# Interface mutations in a minibinder against a putative Se/S carrier protein-like domain

The target is the putative Se/S carrier protein-like domain-containing protein from Carnobacteriaceae.

Target sequence: MINRQHYGILVFESSSAASQAEIKMTEKNWSCRLIPIPEQLSAGCGLVLQLSVGDLKEIKTFITKEAISCDGIYEVKVSKERKKTVSPWKQ

Starting binder sequence: NNSTEGLSLEELFELFEQVLRDHKAALKEFEASPAAAENEEVFQEAKSFKRQSELIESEYNNGDVDDEEDMKEYMRVMMKQLRKAMREMKKLLQ

A model of the two together, with the target as the first chain:
């Protein structure tokens, strides 16, 4: 299961693109969820793909190999006060 | 959207459930038609939103809600996607 206090997200050009990526991640048996894009990244109402931080390295390799277009990979940390901190993922 | 801003979480969930039921019905009809094979991306997107909506449903029913406002936003954003997918499937069945 994905850690709710510390997770990765992949941002795509659209919610449709995020859904297509979700299908491929699910086929590979990676835990993933479509969640609203964090406010820190966009004022819009789109979906991004939530994943486990521990899977991101393999997922990055996979999306590169499959030529899946991704606009960014980020880490999200949630404090005990439920404050979300979003930062670029560093491999 | 704006029409849901005044709803309690329980009220919003009831609406979400109705939208999900309607989406499931549209998807079943779409899957049974030639349109699904002709429009693979639309079909897979609709299946993805169904599966992901079922996760929201499970979390609500199990009382696994960390932040009520986050859950409301999740339901609102997903309902928008479910309705959009339904409209697309209906157009392709004509």
């Amino acid at each position: 299961m994905i850690n709710r206090q510390h997770y990765g997200i992949l941002v795509f050009e659209s919610s449709s693109a995020a859904s297509q990526a979700e299908i491929k991640m699910t086929e590979k048996n990676w835990s993933c969820r479509l969640i609203p894009i964090p406010e820190q990244l966009s004022a819009g109402c789109g979906l991004v793909l939530q994943l486990s931080v521990g899977d991101l390295k393999e997922i990055k390799t996979f999306i590169t190999k499959e030529a899946i277009s991704c606009d960014g990979i980020y880490e999200v940390k949630v404090s005990k006060e439920r404050k979300k901190t979003v930062s670029p993922w560093k491999q | 959207n704006n029409s849901t801003e005044g709803l309690s979480l329980e009220e919003l969930f009831e609406l979400f459930e109705q939208v999900l039921r309607d989406h499931k019905a549209a998807l079943k009809e779409f899957e049974a038609s030639p349109a699904a094979a002709e429009n693979e991306e639309v079909f897979q997107e609709a299946k993805s939103f169904k599966r992901q909506s079922e996760l929201i449903e499970s979390e609500y029913n199990n009382g696994d809600v960390d932040d009520e406002e986050d859950m409301k936003e999740y339901m609102r954003v997903m309902m928008k996607q479910l309705r959009k997918a339904m409209r697309e499937m209906k157009k392709l069945l004509q």

Every structure described here, and every gain, loss or lack of effect, is computed rather than measured.

## Helix 3 and the following loop

Round 1 mutates the binder's Phe49 to Asn, replacing a helix 3 ring that rests against target Ser19, Leu34 and Leu47. The modelled interface deteriorates, and the starting design remains the current lead. Asn49 only grazes Ser19, and is probably too small and polar to cover the leucines.

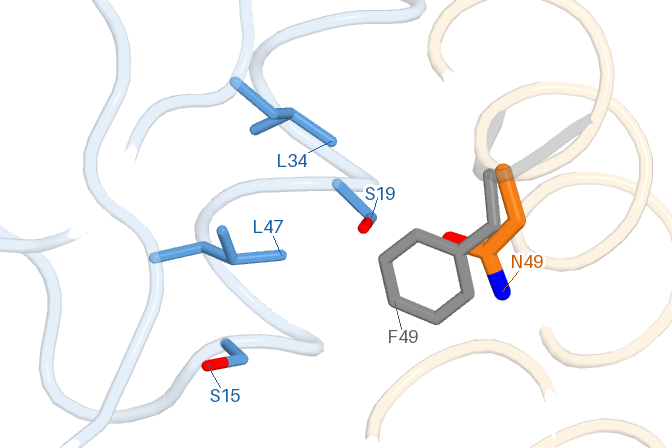
Phe49 to Asn beside target Ser15, Ser19, Leu34 and Leu47, with the old side chain gray, the new one orange and target residues blue. Throughout, dashed lines are the polar contacts of just the one model drawn; a bond that most other predictions lack is treated as absent in the text.

Round 2 replaces the same ring, changing Phe49 to Arg. Again the modelled interface deteriorates. Arg49 hydrogen-bonds to target Ser19 but leaves the leucines, suggesting that a polar contact cannot substitute for hydrophobic packing here.

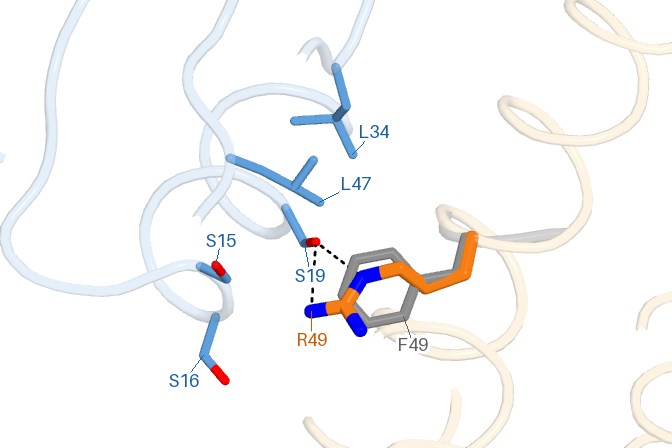
Phe49 to Arg, with target Ser15, Ser16, Ser19, Leu34 and Leu47.

In round 3, Glu59 to Arg alters a binder residue that forms salt bridges with target Arg4 and Arg33. The modelled interface deteriorates sharply. No reliable binding arrangement emerges, plausibly because the reversed charge repels those arginines.

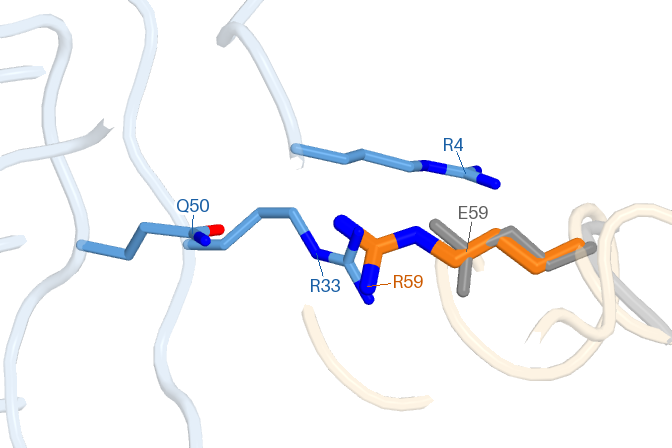
Glu59 to Arg, overlaid on the earlier design's pose, near target Arg4, Arg33 and Gln50.

Round 4 changes Asp66 to Glu in the binder loop, where the aspartate pairs with target Arg4 and its backbone hydrogen-bonds to target Arg82. The result is a deterioration. Glu66 exchanges these contacts for a hydrogen bond to target Gln5. Since the charge is unchanged, the longer, more flexible side chain may be a poorer fit.

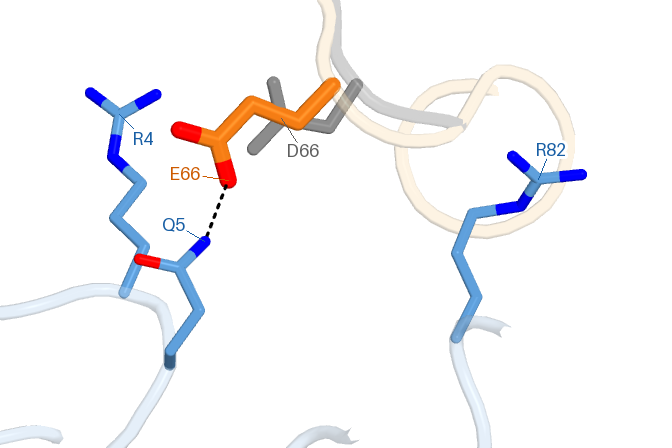
Asp66 to Glu, with target Arg4, Gln5 and Arg82.

Round 5 tests Ser48 to Asn. The binder's serine lies against target Ser19 and Ile23 and hydrogen-bonds to target Glu22. The modelled interface deteriorates substantially. Asn48 still reaches Glu22 and Ile23 and now hydrogen-bonds to Ser19, but binder Glu41 loses its backbone bond to target Gln20, and binder Gln52 leaves target Arg33. Accommodating the larger amide may disturb its neighbours.

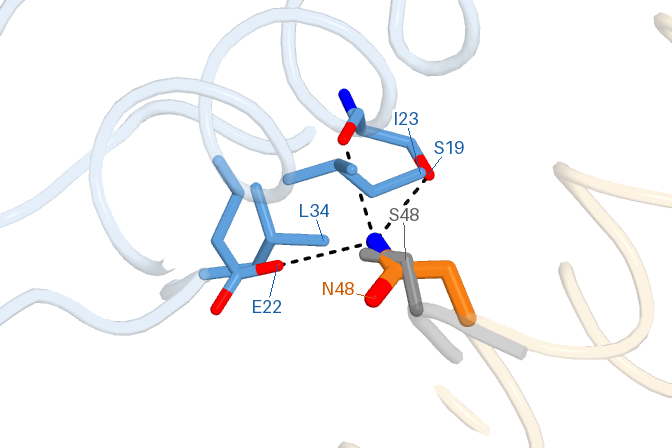
Ser48 to Asn among target Ser19, Glu22, Ile23 and Leu34.

## Helix 3 positions beside the contact face

Round 6 mutates Lys47 to Arg at a binder position with no persistent target contact. The modelled interface improves, and the mutation is carried forward in the current lead. Arg47 has no lasting partner on the target either, so the contacts do not explain the gain.

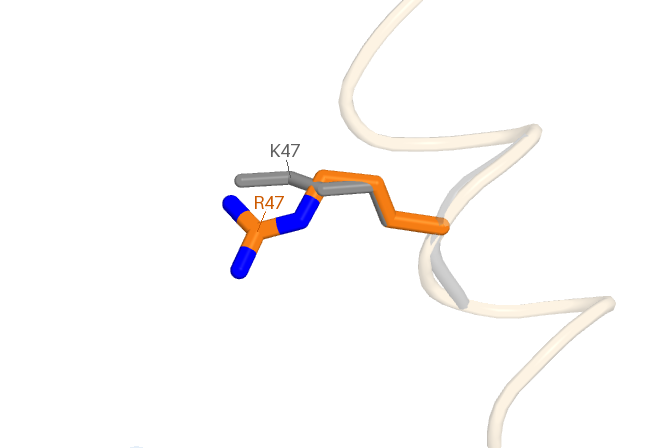
Lys47 to Arg, with no target residue near enough to draw.

Round 7 changes Glu54 to Ser, another binder site without a regular target partner. Relative to the current lead, the modelled interface deteriorates markedly. Ser54 also stays out of contact, while the salt bridge from binder Asp64 to target Arg4 disappears. The cause is unclear, though serine's weaker helix preference or the lost negative charge could contribute.

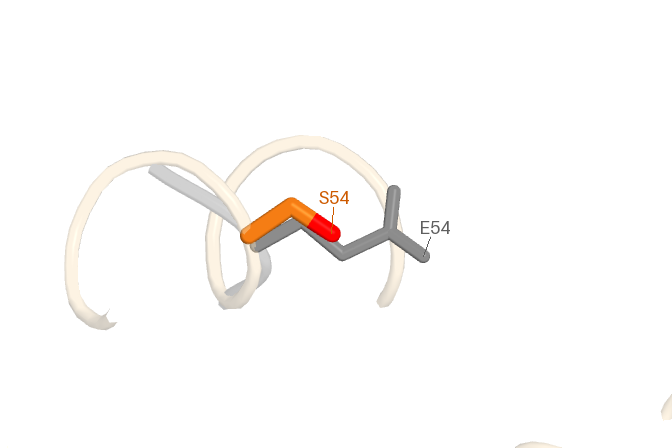
Glu54 to Ser, too far from the target for any of its residues to appear.

## Helix 4 against the target strand

In round 8, the mutation is Tyr74 to Phe. This binder tyrosine lies along target Arg33, Leu34, Ile35 and Pro36, hydrogen-bonding to Arg33 and the Leu34 backbone. A large deterioration follows. Phe74 still covers Leu34 through Pro36 but lacks the hydroxyl needed for those bonds, and binder Ser48, Gln52 and Asp64 also lose contacts. The strand edge probably needs a polar partner as well as a ring.

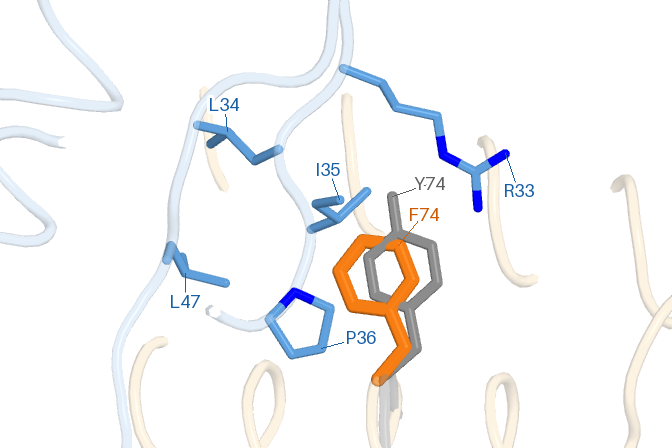
Tyr74 to Phe, with target Arg33, Leu34, Ile35, Pro36 and Leu47.

Round 9 changes the same strand-facing residue, Tyr74 to His. The modelled interface improves greatly, and His74 joins Arg47 in the current lead. The histidine gives up target Arg33 but keeps the bond to the Leu34 backbone and the packing against Ile35 and Pro36. Binder Gln52 gains a bond to the backbone of target Cys32, and binder Gln81 reaches target Ser15, although binder Asp66 loses its salt bridge to target Arg4. A smaller ring that still bonds to the strand may let both helices settle more favorably.

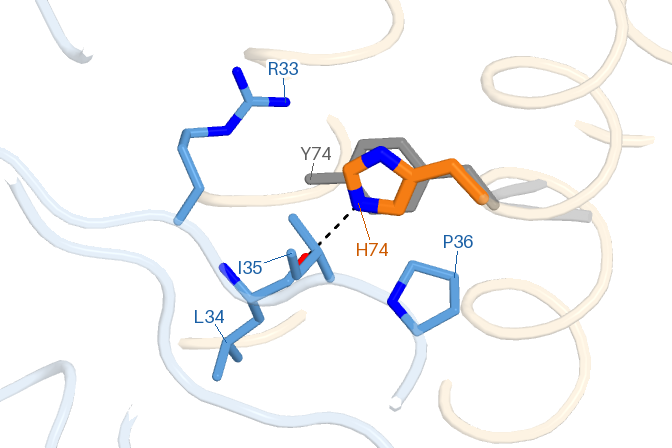
Tyr74 to His along target Arg33, Leu34, Ile35 and Pro36.

## The loop between the helices

Round 10 mutates Asp66 to Tyr. In the current lead, this aspartate leans on target Arg4 and retains its backbone bond to target Arg82. The modelled interface is essentially unchanged, and the mutation is not kept. Tyr66 loses the Arg82 bond but rests against Arg4 and bonds to target Gln5, so a negative charge appears dispensable here.

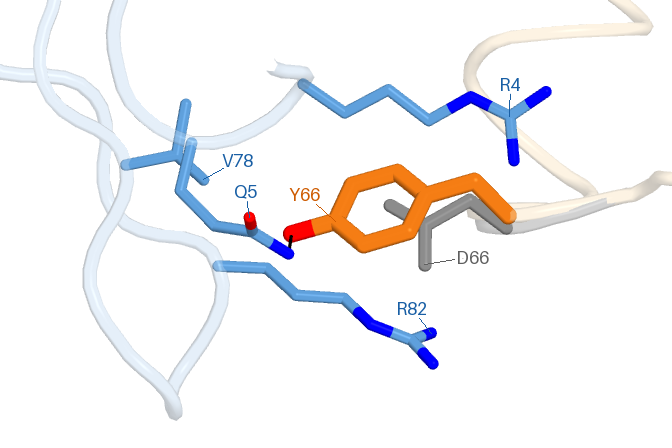
Asp66 to Tyr near target Arg4, Gln5, Val78 and Arg82.

Round 11 repeats Asp66 to Glu, now starting from those same contacts in the current lead. The modelled interface deteriorates. Glu66 scarcely reaches target Arg4. Binder Asp70 gains salt bridges to target Arg4 and Arg33, while binder Glu41 and Glu45 lose their bonds to target Gln20 and Ser16, respectively. Glutamate may sit less well against Arg4 than either aspartate or tyrosine.

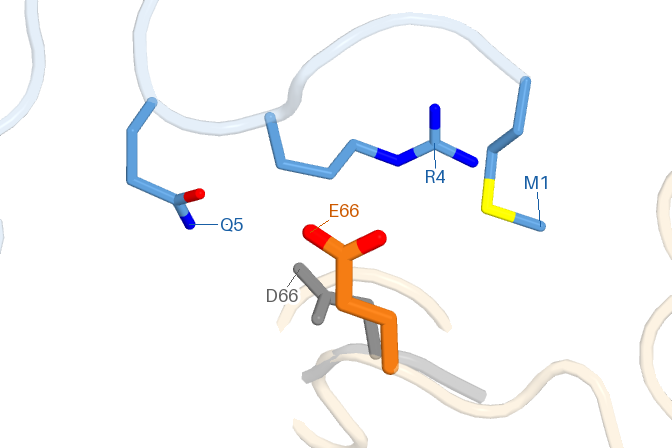
Asp66 to Glu, with the old binder overlaid on the new pose, near target Met1, Arg4 and Gln5.

## Across the two helices and their loop

Round 12 tests Ser48 to Ala, at the binder site that touches target Ser19 and Ile23 and bonds to target Glu22. The modelled interface deteriorates severely. The binder can no longer be placed with confidence. Together with the asparagine result, this suggests that both small size and the hydroxyl matter.

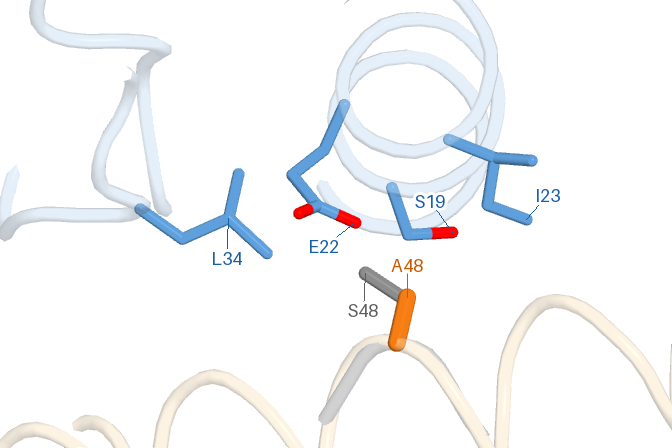
Ser48 to Ala, overlaid on the earlier pose, with target Ser19, Glu22, Ile23 and Leu34.

In round 13, Val77 to Trp replaces a helix 4 side chain nestled against target Pro36 and Leu47. The modelled interface deteriorates. Trp77 extends its packing to target Leu34 and Ile35, but helix 3 contacts rearrange: binder Glu45 moves from target Ser16 to Ser15 and Ser19, and binder Glu41 releases target Gln20. The bulky ring probably alters how the binder sits.

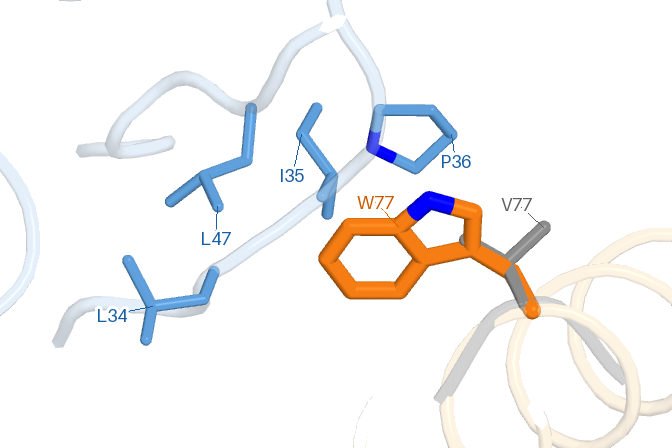
Val77 to Trp, with the old binder overlaid on the new pose, beside target Leu34, Ile35, Pro36 and Leu47.

Round 14 changes Glu73 to His, where the binder's glutamate rests on target Pro36. The deterioration is large, and no dependable model of the complex results. That modest contact hardly explains the effect, although losing an acid near a basic target surface may contribute.

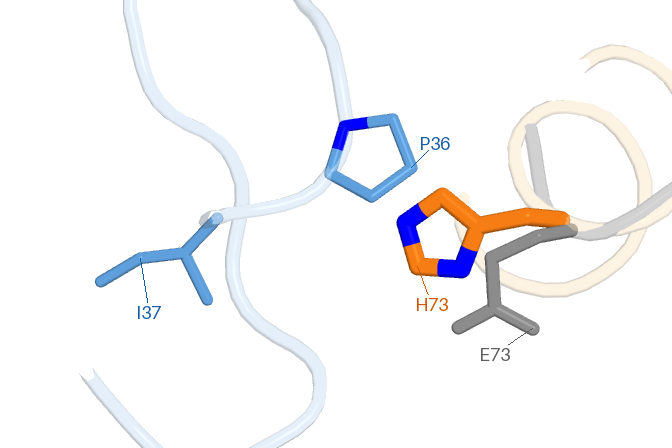
Glu73 to His, overlaid on the earlier pose, with target Pro36 and Ile37.

Round 15 mutates Asp67 to Gly, removing a loop side chain that lies against target Arg82 and forms a salt bridge with it. The modelled interface holds roughly steady, and the current lead is retained. Gly67 only brushes Arg82, while binder Glu41 gains packing against target Gln20. The salt bridge seems to add little.

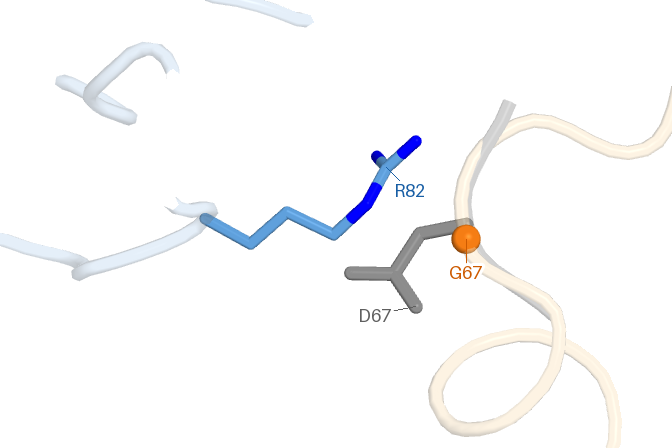
Asp67 to Gly beside target Arg82.

Round 16 changes Ser48 to Asp, again replacing the serine that meets target Ser19, Glu22 and Ile23. The modelled interface deteriorates steeply, leaving the binder's position uncertain. Aspartate likely crowds the site and places a negative charge against Glu22.

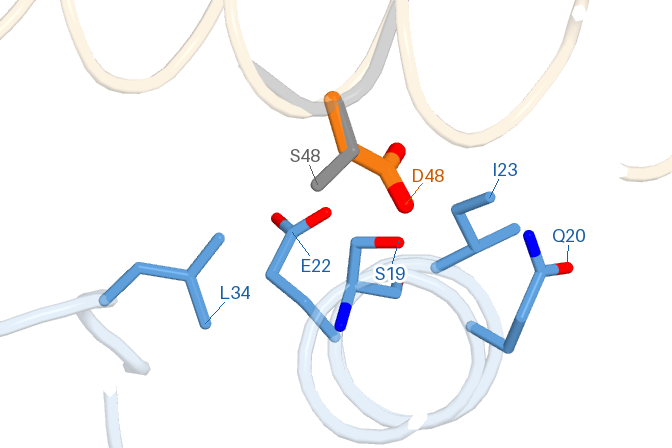
Ser48 to Asp, overlaid on the earlier pose, with target Ser19, Gln20, Glu22, Ile23 and Leu34.

Round 17 tests Gln52 to Ser. The binder's glutamine contacts target Glu22, Arg33 and Leu34, hydrogen-bonding to Glu22 and to the backbones of Cys32 and Leu34. The modelled interface deteriorates greatly. Ser52 keeps the Leu34 contacts and touches target Leu47, but the binder shifts, and its Glu41, Gln44 and Glu45 lose contacts with the target helix as others form elsewhere. Serine is probably too short to bridge the target's helix and strand.

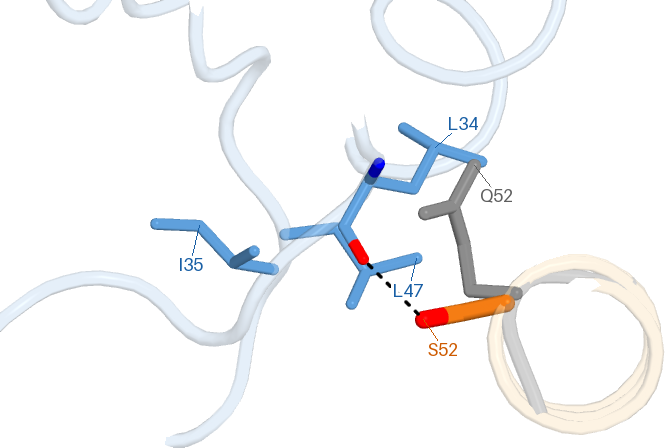
Gln52 to Ser, with the old binder overlaid on the new pose, near target Leu34, Ile35 and Leu47.

Round 18 mutates Gln81 to Ile, at a helix 4 position touching target Ser15 and Leu47. A pronounced deterioration results. Ile81 retains only Leu47, and binder Gln44, Ser48 and Met78 lose packing against target Ile23, Ser19 and Leu47, respectively. The shorter, branched side chain may disturb the fit of both helices.

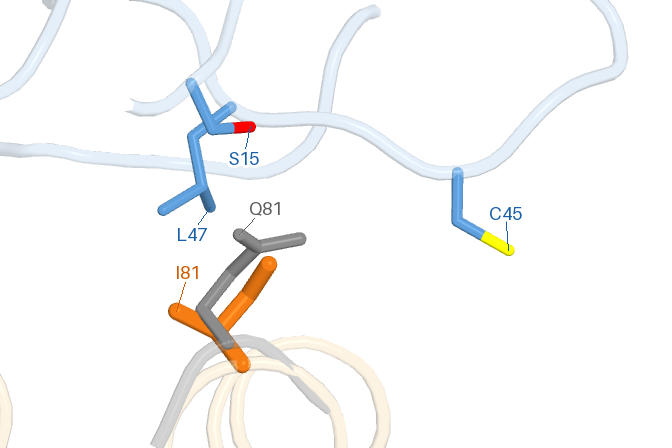
Gln81 to Ile, with target Ser15, Cys45 and Leu47.

## The whole interface

The best design comes from round 9 and carries Lys47 to Arg and Tyr74 to His. Its modelled interface is greatly improved over the start and is predicted with confidence.

Final binder sequence: NNSTEGLSLEELFELFEQVLRDHKAALKEFEASPAAAENEEVFQEARSFKRQSELIESEYNNGDVDDEEDMKEHMRVMMKQLRKAMREMKKLLQ

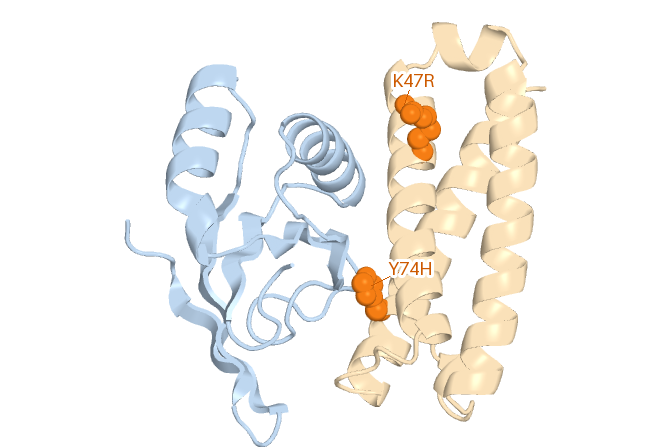
The final complex, with the target pale blue, the binder pale orange and side chains that differ from the start as orange spheres.

The predictions favor a binder that combines hydrogen bonds to the target's strand edge with hydrophobic cover for target Leu34, Pro36 and Leu47. Binder position 74 does best with a compact ring that can bond to the target Leu34 backbone: histidine is well ahead of tyrosine, and phenylalanine well behind. On helix 3, the models prefer the small hydroxyl of Ser48 beside target Glu22, the hydrophobic ring of Phe49 and the long amide of Gln52. On helix 4, they prefer Val77 to a bulky aromatic and Gln81 to branched isoleucine.

Around this core, the predictions favor acidic binder Glu59 opposite target Arg33, along with binder Arg47, Glu54 and Glu73 for reasons the contacts leave open. The binder loop is more tolerant, accepting tyrosine at 66 or glycine at 67, though not glutamate at 66. They argue against polar replacements at 49, a positive charge at 59, shortening 52 or replacing the serine at 48, and against added bulk that gains local contacts at the expense of others.